# Designing a minibinder for RPB7

The target is DNA-directed RNA polymerase II subunit RPB7.

Target sequence: MFYHISLEQEILLHPRYFGPQLLETVKQKLYSEVEGTCTGKYGFVIAVTTIDQIGSGVIQPGQGFVVYPVKYKAIVFRPFKGEVLDAVVKQINKVGMFAEIGPLSCFISHHSIPADMQFCPNGNPPCYKSKDEDVVISGEDKIRLKIVGTRVDATGIFAIGTLMDDYLGLVSN

Starting binder: QEFSFEDFFFSNDRSIRRFFRSFERSFFRLIKKFQRARKSGESDEDMRELRKRLLEAFYEAARRFREAMRRFRERERQ

Folding the sequences together gives this model.
Amino acid sequence: MFYHISLEQEILLHPRYFGPQLLETVKQKLYSEVEGTCTGKYGFVIAVTTIDQIGSGVIQPGQGFVVYPVKYKAIVFRPFKGEVLDAVVKQINKVGMFAEIGPLSCFISHHSIPADMQFCPNGNPPCYKSKDEDVVISGEDKIRLKIVGTRVDATGIFAIGTLMDDYLGLVSN
Amino acid sequence: QEFSFEDFFFSNDRSIRRFFRSFERSFFRLIKKFQRARKSGESDEDMRELRKRLLEAFYEAARRFREAMRRFRERERQ
């Protein structure tokens, strides 16, 4: 889900950047440090919307930097367990499917794909296909999935999804 | 101050699901545009305009969602 929340960040600034452009420099540094990052607590920071306060600088003894506490608001994306979302399939193999939910990567294990769907490595292209062949899921198809968990790692946040429900799976036009 | 679409998790209502699909399509497209512009190093003015558009789209979606939830709750009471 999307949230508009208040956040805080410490911005380190070398004294060489002091001057009439100080506020703009702090703003640009804030954007570069927080936008596109993720935390397990707040999720994926999409965009800073307002900067509410830039506090007084605190000199860091021995390092030559000044630390500015910045309070701001941002739009964040934090998926929830049980959330139903549409995604675009990016990769299919025997272990499952990899999909994108907007900025978020998602994995669907083959154990979370309905049992009547079989992996077809020699399909054109590789796909998961139902036994009656009415449903075929391949790369770039749109699917509806349910979030069963999320994981935060060094590269960001990603979701674990399932297609195991009547209204999940391939999305018709 | 804060807004959330958490009620989507528990709704099977067709109008709530239609709202979510419409919002998802348009808002994720705008997010992707913002991310591409940031990566390409677009001007500060262009990035400011995109941030403004994201904020406006977020609160417009929030208004439309609250209206959809109001209609859904009215149907449940009948």
């Amino acid at each position: 889900m999307f949230y508009h929340i208040s956040l805080e960040q410490e911005i380190l600034l070398h004294p060489r950047y002091f001057g009439p452009q100080l506020l703009e420099t702090v703003k640009q540094k804030l954007y570069s440090e927080v936008e596109g990052t993720c935390t397990g607590k707040y999720g994926f920071v999409i965009a800073v919307t307002t900067i509410d306060q830039i506090g007084s600088g605190v000199i860091q003894p021995g390092q030559g930097f000044v630390v500015y506490p910045v309070k701001y608001k941002a739009i964040v994306f934090r998926p929830f367990k049980g959330e139903v979302l549409d995604a675009v399939v990016k990769q299919i193999n025997k272990v499952g499917m990899f999909a994108e939910i907007g900025p978020l990567s998602c994995f669907i294990s083959h154990h979370s794909i309905p049992a009547d769907m079989q992996f077809c490595p020699n399909g054109n292209p590789p796909c998961y296909k139902s036994k009656d062949e009415d449903v075929v899921i391949s790369g770039e198809d749109k699917i509806r999935l349910k979030i069963v968990g999320t994981r935060v790692d060094a590269t960001g946040i990603f979701a674990i999804g399932t297609l195991m429900d009547d209204y999940l799976g391939l999305v018709s036009n | 101050q804060e807004f959330s679409f958490e009620d989507f998790f528990f709704s099977n209502d067709r109008s709530i699901r239609r709202f979510f699909r419409s919002f998802e399509r348009s808002f994720f497209r705008l997010i992707k545009k913002f991310q591409r512009a940031r990566k390409s190093g677009e001007s500060d003015e262009d990035m400011r305009e995109l941030r403004k558009r994201l904020l406006e789209a977020f609160y417009e979606a929030a208004r439309r969602f609250r209206e959809a939830m109001r209609r859904f709750r009215e149907r449940e009471r009948q």

Every structure and outcome here reflects how a prediction model sees the interface, and none is a laboratory measurement.

## D44P

What does proline do at binder position 44, where aspartate sits near the like-charged target E24? The predicted effect is neutral, so the starting design remains the incumbent. Proline removes the charge and just grazes target Q28, which suggests that the repulsion costs little.

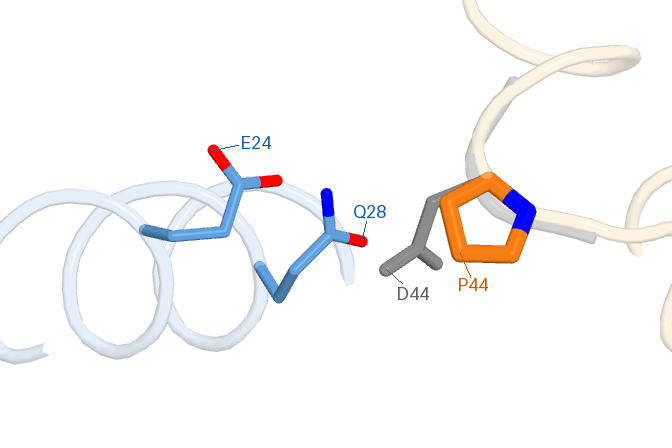
D44P beside target E24 and Q28, with the old side chain gray, the new one orange and target residues blue. Throughout, dashed lines are the polar contacts of just the one model drawn; a bond that most other predictions lack is treated as absent in the text.

## S4H, E6D, F20N and F34L

How do these substitutions fare together? Binder S4 touches target Y3, while E6 hydrogen-bonds to Y3 and meets F80. Binder F20 brushes target M1, and F34 lies against E35 and A47.

The predicted effect is negative, and the incumbent stays. The model cannot place this variant reliably, leaving the cause unclear.

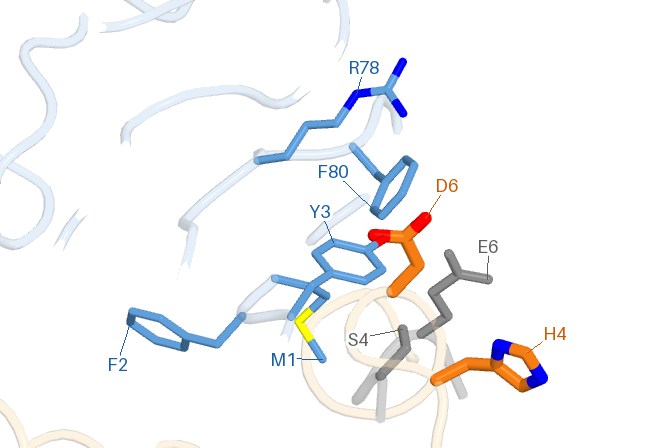
E6D and S4H overlaid on the earlier pose, near target Y3 and F80.

## D7E

Does lengthening binder D7, which has no consistent target contact, matter? The predicted effect is neutral, and the substitution is set aside. The variant's placement is uncertain, so this says little about glutamate here.

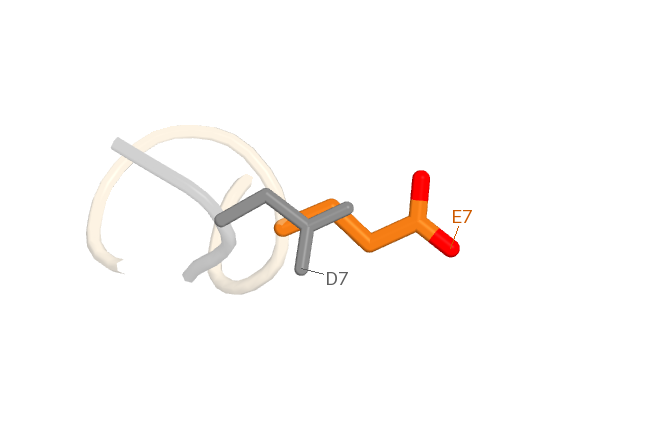
D7E, with no target residue near enough to draw.

## D7E, E24A, I31Y and F34L

What if D7E comes with substitutions in helix 2? Binder E24 skims target L85 and D86, I31 touches F2 and I46, and F34 meets E35 and A47.

This step has a strongly positive predicted effect, and all four substitutions enter the incumbent. Binder A24 now touches target F2, and binder Y31 spans I46 and P103, while E7 and L34 have no lasting contacts. Elsewhere, binder F20 reaches target F2 and F5 forms a backbone hydrogen bond with it, though Y59 loses its bond to target H4.

Swapping an acid for a small nonpolar residue may let helix 2 settle against this hydrophobic patch, but no single substitution can be credited.

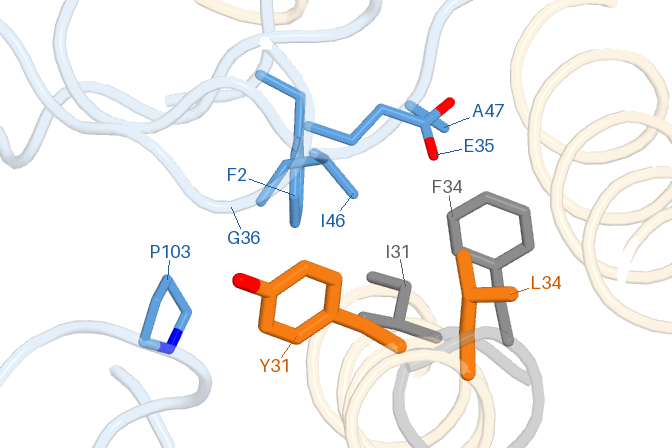
I31Y and F34L with target F2, E35, I46, A47 and P103.

## E6D, D44N and F58H

How does the interface take this set? Binder E6 touches target F80, D44 grazes Q28, and F58 rests against F2, H4 and I75.

Here the predicted effect is negative, leaving the incumbent in place. Binder N44 hydrogen-bonds to target E24 and Q28, and H58 keeps the old ring's partners while adding Y3. However, D6 loses F80, and binder backbone hydrogen bonds to target F2 and H4 disappear. Those losses along the target's first strand may outweigh the gains.

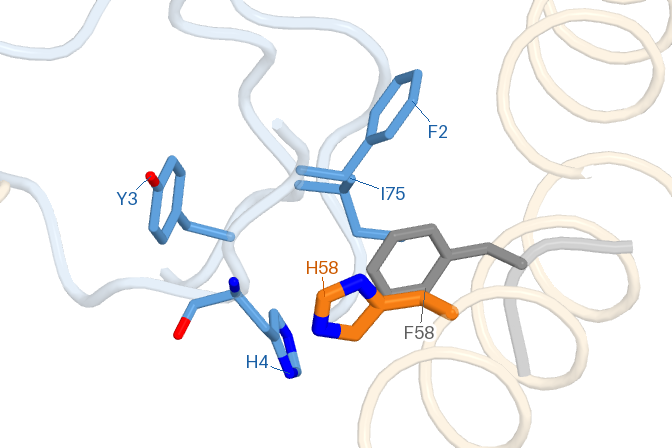
F58H among target F2, Y3, H4 and I75.

## R17Q

Can glutamine replace binder R17, which makes no regular contact with the target? The predicted effect is negative, so arginine stays. Q17 finds no partner either, and the salt bridge from binder K32 to target E100 is lost. The contacts do not explain that distant change.

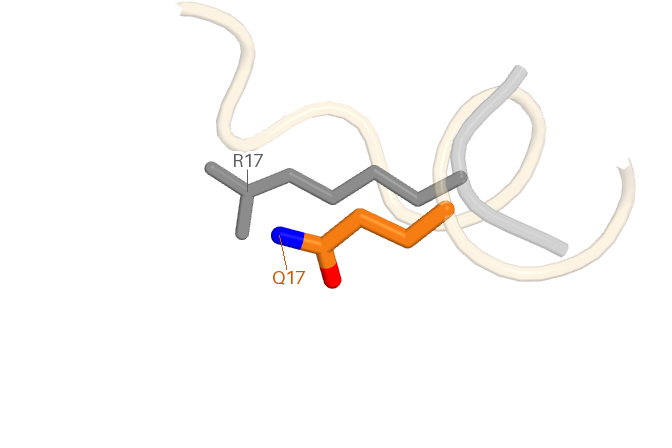
R17Q, with no target residue within drawing range.

## F9L, Y31L and Y59T

What happens when smaller side chains replace these aromatics? Binder F9 covers target M1, F80, G82 and E83, binder Y31 touches I46 and P103, and Y59 meets H4 and T49.

A large negative effect is predicted, and the incumbent holds. No dependable binding geometry emerges. Shrinking rings on all three helices plausibly removes too much packing surface, though their individual shares are unknown.

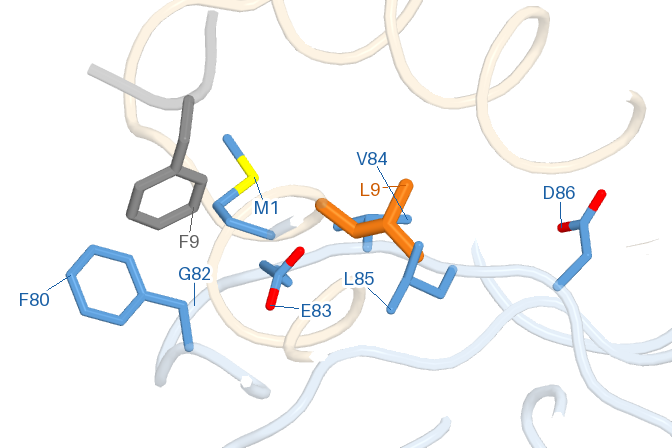
F9L overlaid on the earlier pose, near target M1, F80, G82 and E83.

## F27I

How does isoleucine compare with binder F27, which touches target F2, I46 and I75? The predicted effect is positive, and I27 joins the incumbent.

Of those partners, it keeps only F2. Binder R17 now reaches target V84 and hydrogen-bonds to Y167, while K32 loses E100 and G102. Perhaps the smaller side chain lets the helix sit differently; the local contacts alone do not explain the gain.

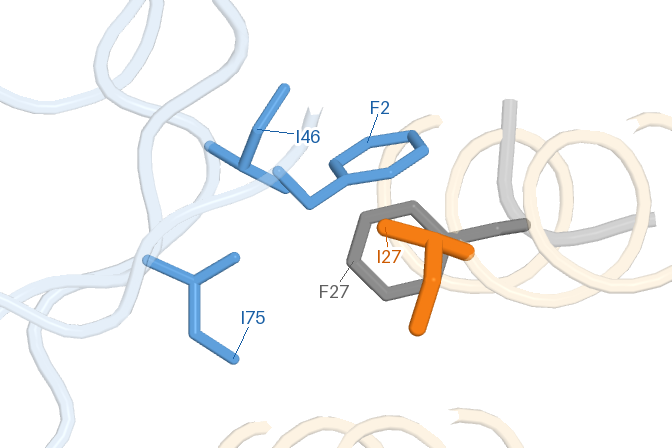
F27I with target F2, I46 and I75.

## E6N, F10R, Q35E and L54R

What comes of rearranging the binder's charges? Binder E6 touches target M1, F10 grazes G82, and Q35 brushes target E35 and G36. Binder L54 sits against target I46, A47 and I75.

The predicted effect is strongly negative, so nothing carries forward. The model finds no convincing arrangement. Arginine against a nonpolar patch and glutamate beside target E35 are both plausible liabilities, but this step cannot separate them.

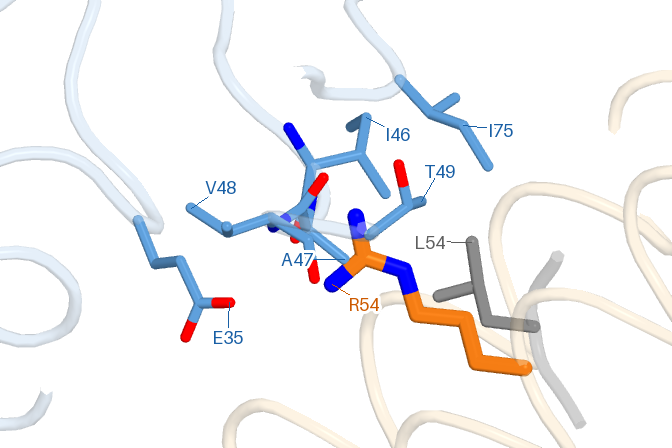
L54R overlaid on the earlier pose, near target I46, A47 and I75.

## F28A

What does alanine do in place of binder F28, which nestles among target F2, F77, I101, G102 and P103? On its own, it has a large negative predicted effect, and F28 stays. The binder's position becomes uncertain, probably because a methyl group cannot fill the hydrophobic pocket that the ring occupied.

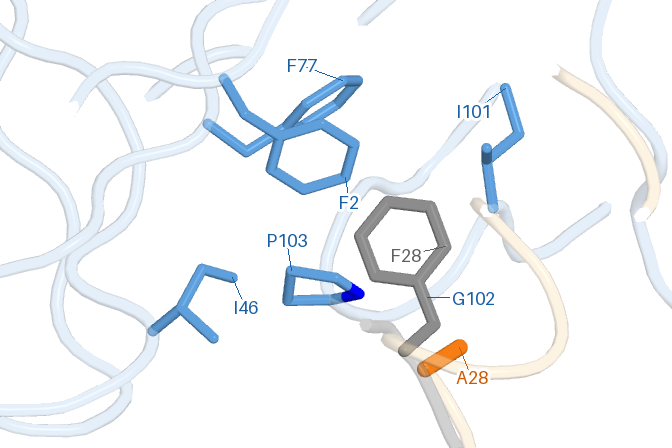
F28A overlaid on the earlier pose, among target F2, F77, I101, G102 and P103.

## L55I

Does branching matter at binder L55, which touches target T49? The predicted effect is positive, making this variant the incumbent. I55 still meets T49. Meanwhile, binder K32 regains its salt bridge to target E100 and hydrogen-bonds to the G102 backbone, as R17 loses its contacts. A small shift in seating could account for the trade.

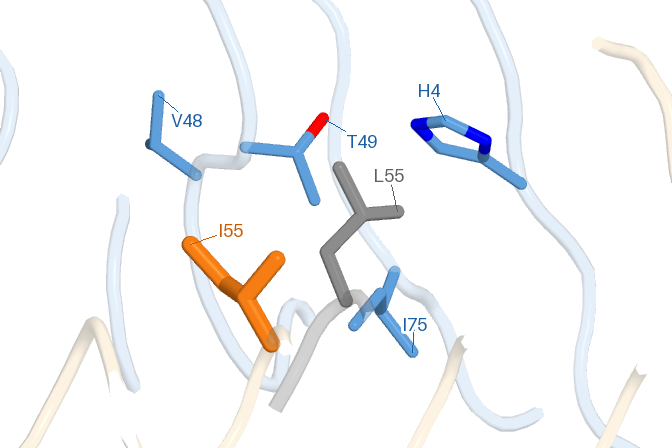
L55I with target H4, V48, T49 and I75.

## R21A

What about trimming binder R21, which lies against target V84 and the like-charged R144? The predicted effect is neutral, and the incumbent is unchanged. A21 touches target V84, L85 and R144 without the repulsion. Binder R14 gains salt bridges to target D165 and D166, while F58 loses H4. These changes may roughly cancel.

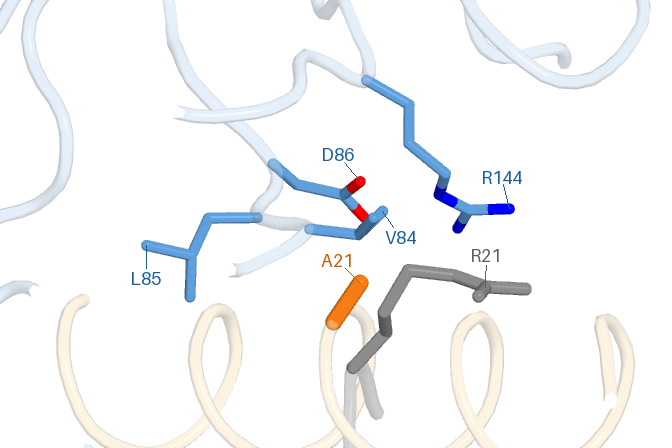
R21A with target V84, L85, D86 and R144.

## E2K, F28Y and Y31H

How do different rings fare alongside a charge reversal? Binder E2 skims target H4, F28 fills the pocket by F77 and I101, and binder Y31 touches G36, I46 and P103.

The step's predicted effect is strongly negative, and the incumbent stands. The variant has no trustworthy placement. A hydroxyl may suit the nonpolar pocket poorly, and histidine offers less surface than tyrosine, but neither is tested alone.

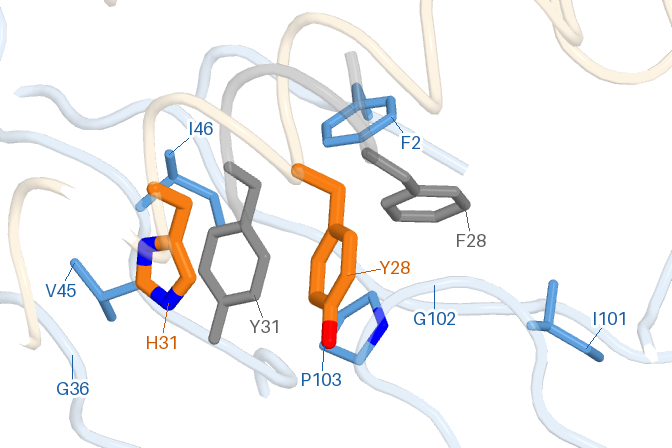
F28Y and Y31H near target F2, I46, I101 and P103.

## F5I, R17Q and F58Y

What does R17Q do in company? Binder R17 currently has no stable partner, F5 touches target M1 and F2, and F58 meets F2, H4 and I75.

Together they have a positive predicted effect, and all three are kept. Binder Q17 hydrogen-bonds to the target G82 backbone and touches V84, Y58 preserves the old ring's contacts, and I5 disengages. Helix 1 appears to shift, with E7 gaining target F80 and F10 gaining E83 as F9 loses both. Since R17Q alone was unfavorable earlier, its value probably depends on its surroundings.

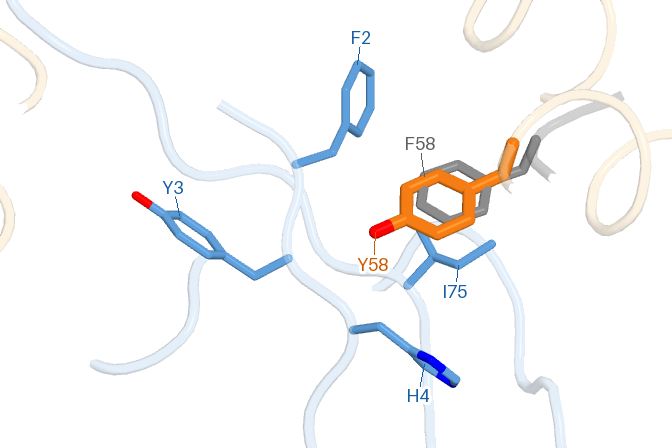
F58Y among target F2, Y3, H4 and I75.

## F23W, I27L and R51Y

How does the design respond to these replacements? Binder F23 and I27 both touch target F2, while R51 lies against target Y31 and forms a salt bridge with E35.

The effect is predicted to be strongly negative, so the incumbent remains. The model cannot settle on a placement. Tyrosine cannot supply the salt bridge, and tryptophan may crowd target F2, though either explanation is tentative.

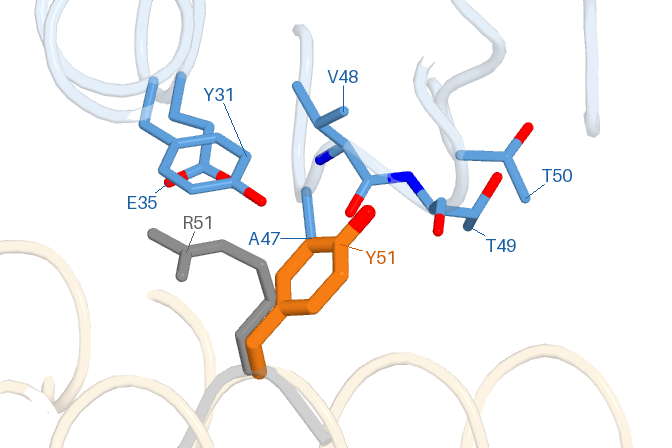
R51Y overlaid on the earlier pose, near target Y31 and E35.

## F3Q, K32M and D44V

What follows from changing these edge positions? Binder F3 touches target Y3 and R78, K32 bonds to E100 and the G102 backbone, and D44 meets Q28 near the like-charged E24.

Overall, the predicted effect is neutral, and none is adopted. Binder Q3 loses its contacts, M32 keeps only its packing against target G102, and V44 touches Q28 without the repulsion. The K32 salt bridge therefore seems dispensable in this combination.

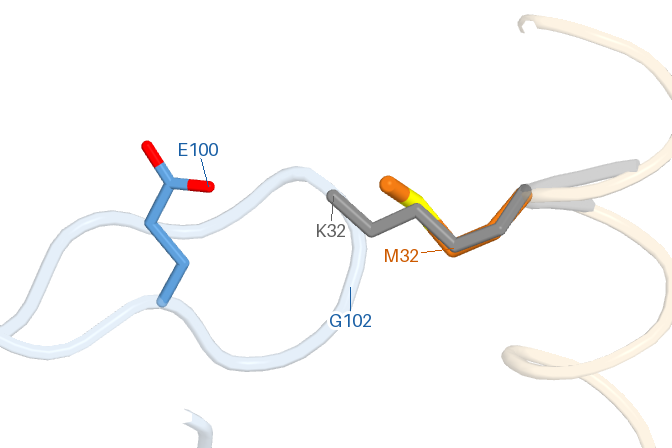
K32M with target E100 and G102.

## What RPB7 wants from a binder

The best design carries F5I, D7E, R17Q, E24A, F27I, I31Y, F34L, L55I and F58Y. It is predicted to be far better than the start, with a confidently modelled interface.

Final binder: QEFSIEEFFFSNDRSIQRFFRSFARSIFRLYKKLQRARKSGESDEDMRELRKRLIEAYYEAARRFREAMRRFRERERQ

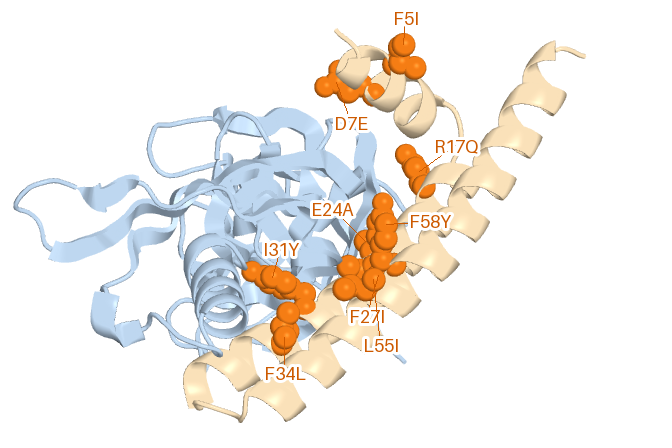
The final complex, with the target pale blue, the binder pale orange and substituted side chains as orange spheres.

The predictions favor a hydrophobic helix face around target F2, built from binder F20, F23, A24, I27 and F28. The clearest single-substitution evidence supports phenylalanine at 28, in the pocket by target F77 and I101, and isoleucine at 27 and 55.

Grouped substitutions give weaker support to alanine at binder position 24, tyrosine at 31 against target I46 and P103, leucine at 54 by I46 and A47, and phenylalanine or tyrosine at 58 by H4 and I75. Around the rim, the favored design pairs binder E6 with target Y3 and F80, Q17 with the G82 backbone, and R51 with E35.

The predictions discourage shrinking F28 and, less directly, stripping several aromatics at once or putting charged groups against the nonpolar patches. Removing like charges at binder positions 21 and 44 brings no clear predicted benefit, so fitting the hydrophobic center appears to matter more than tuning those edges.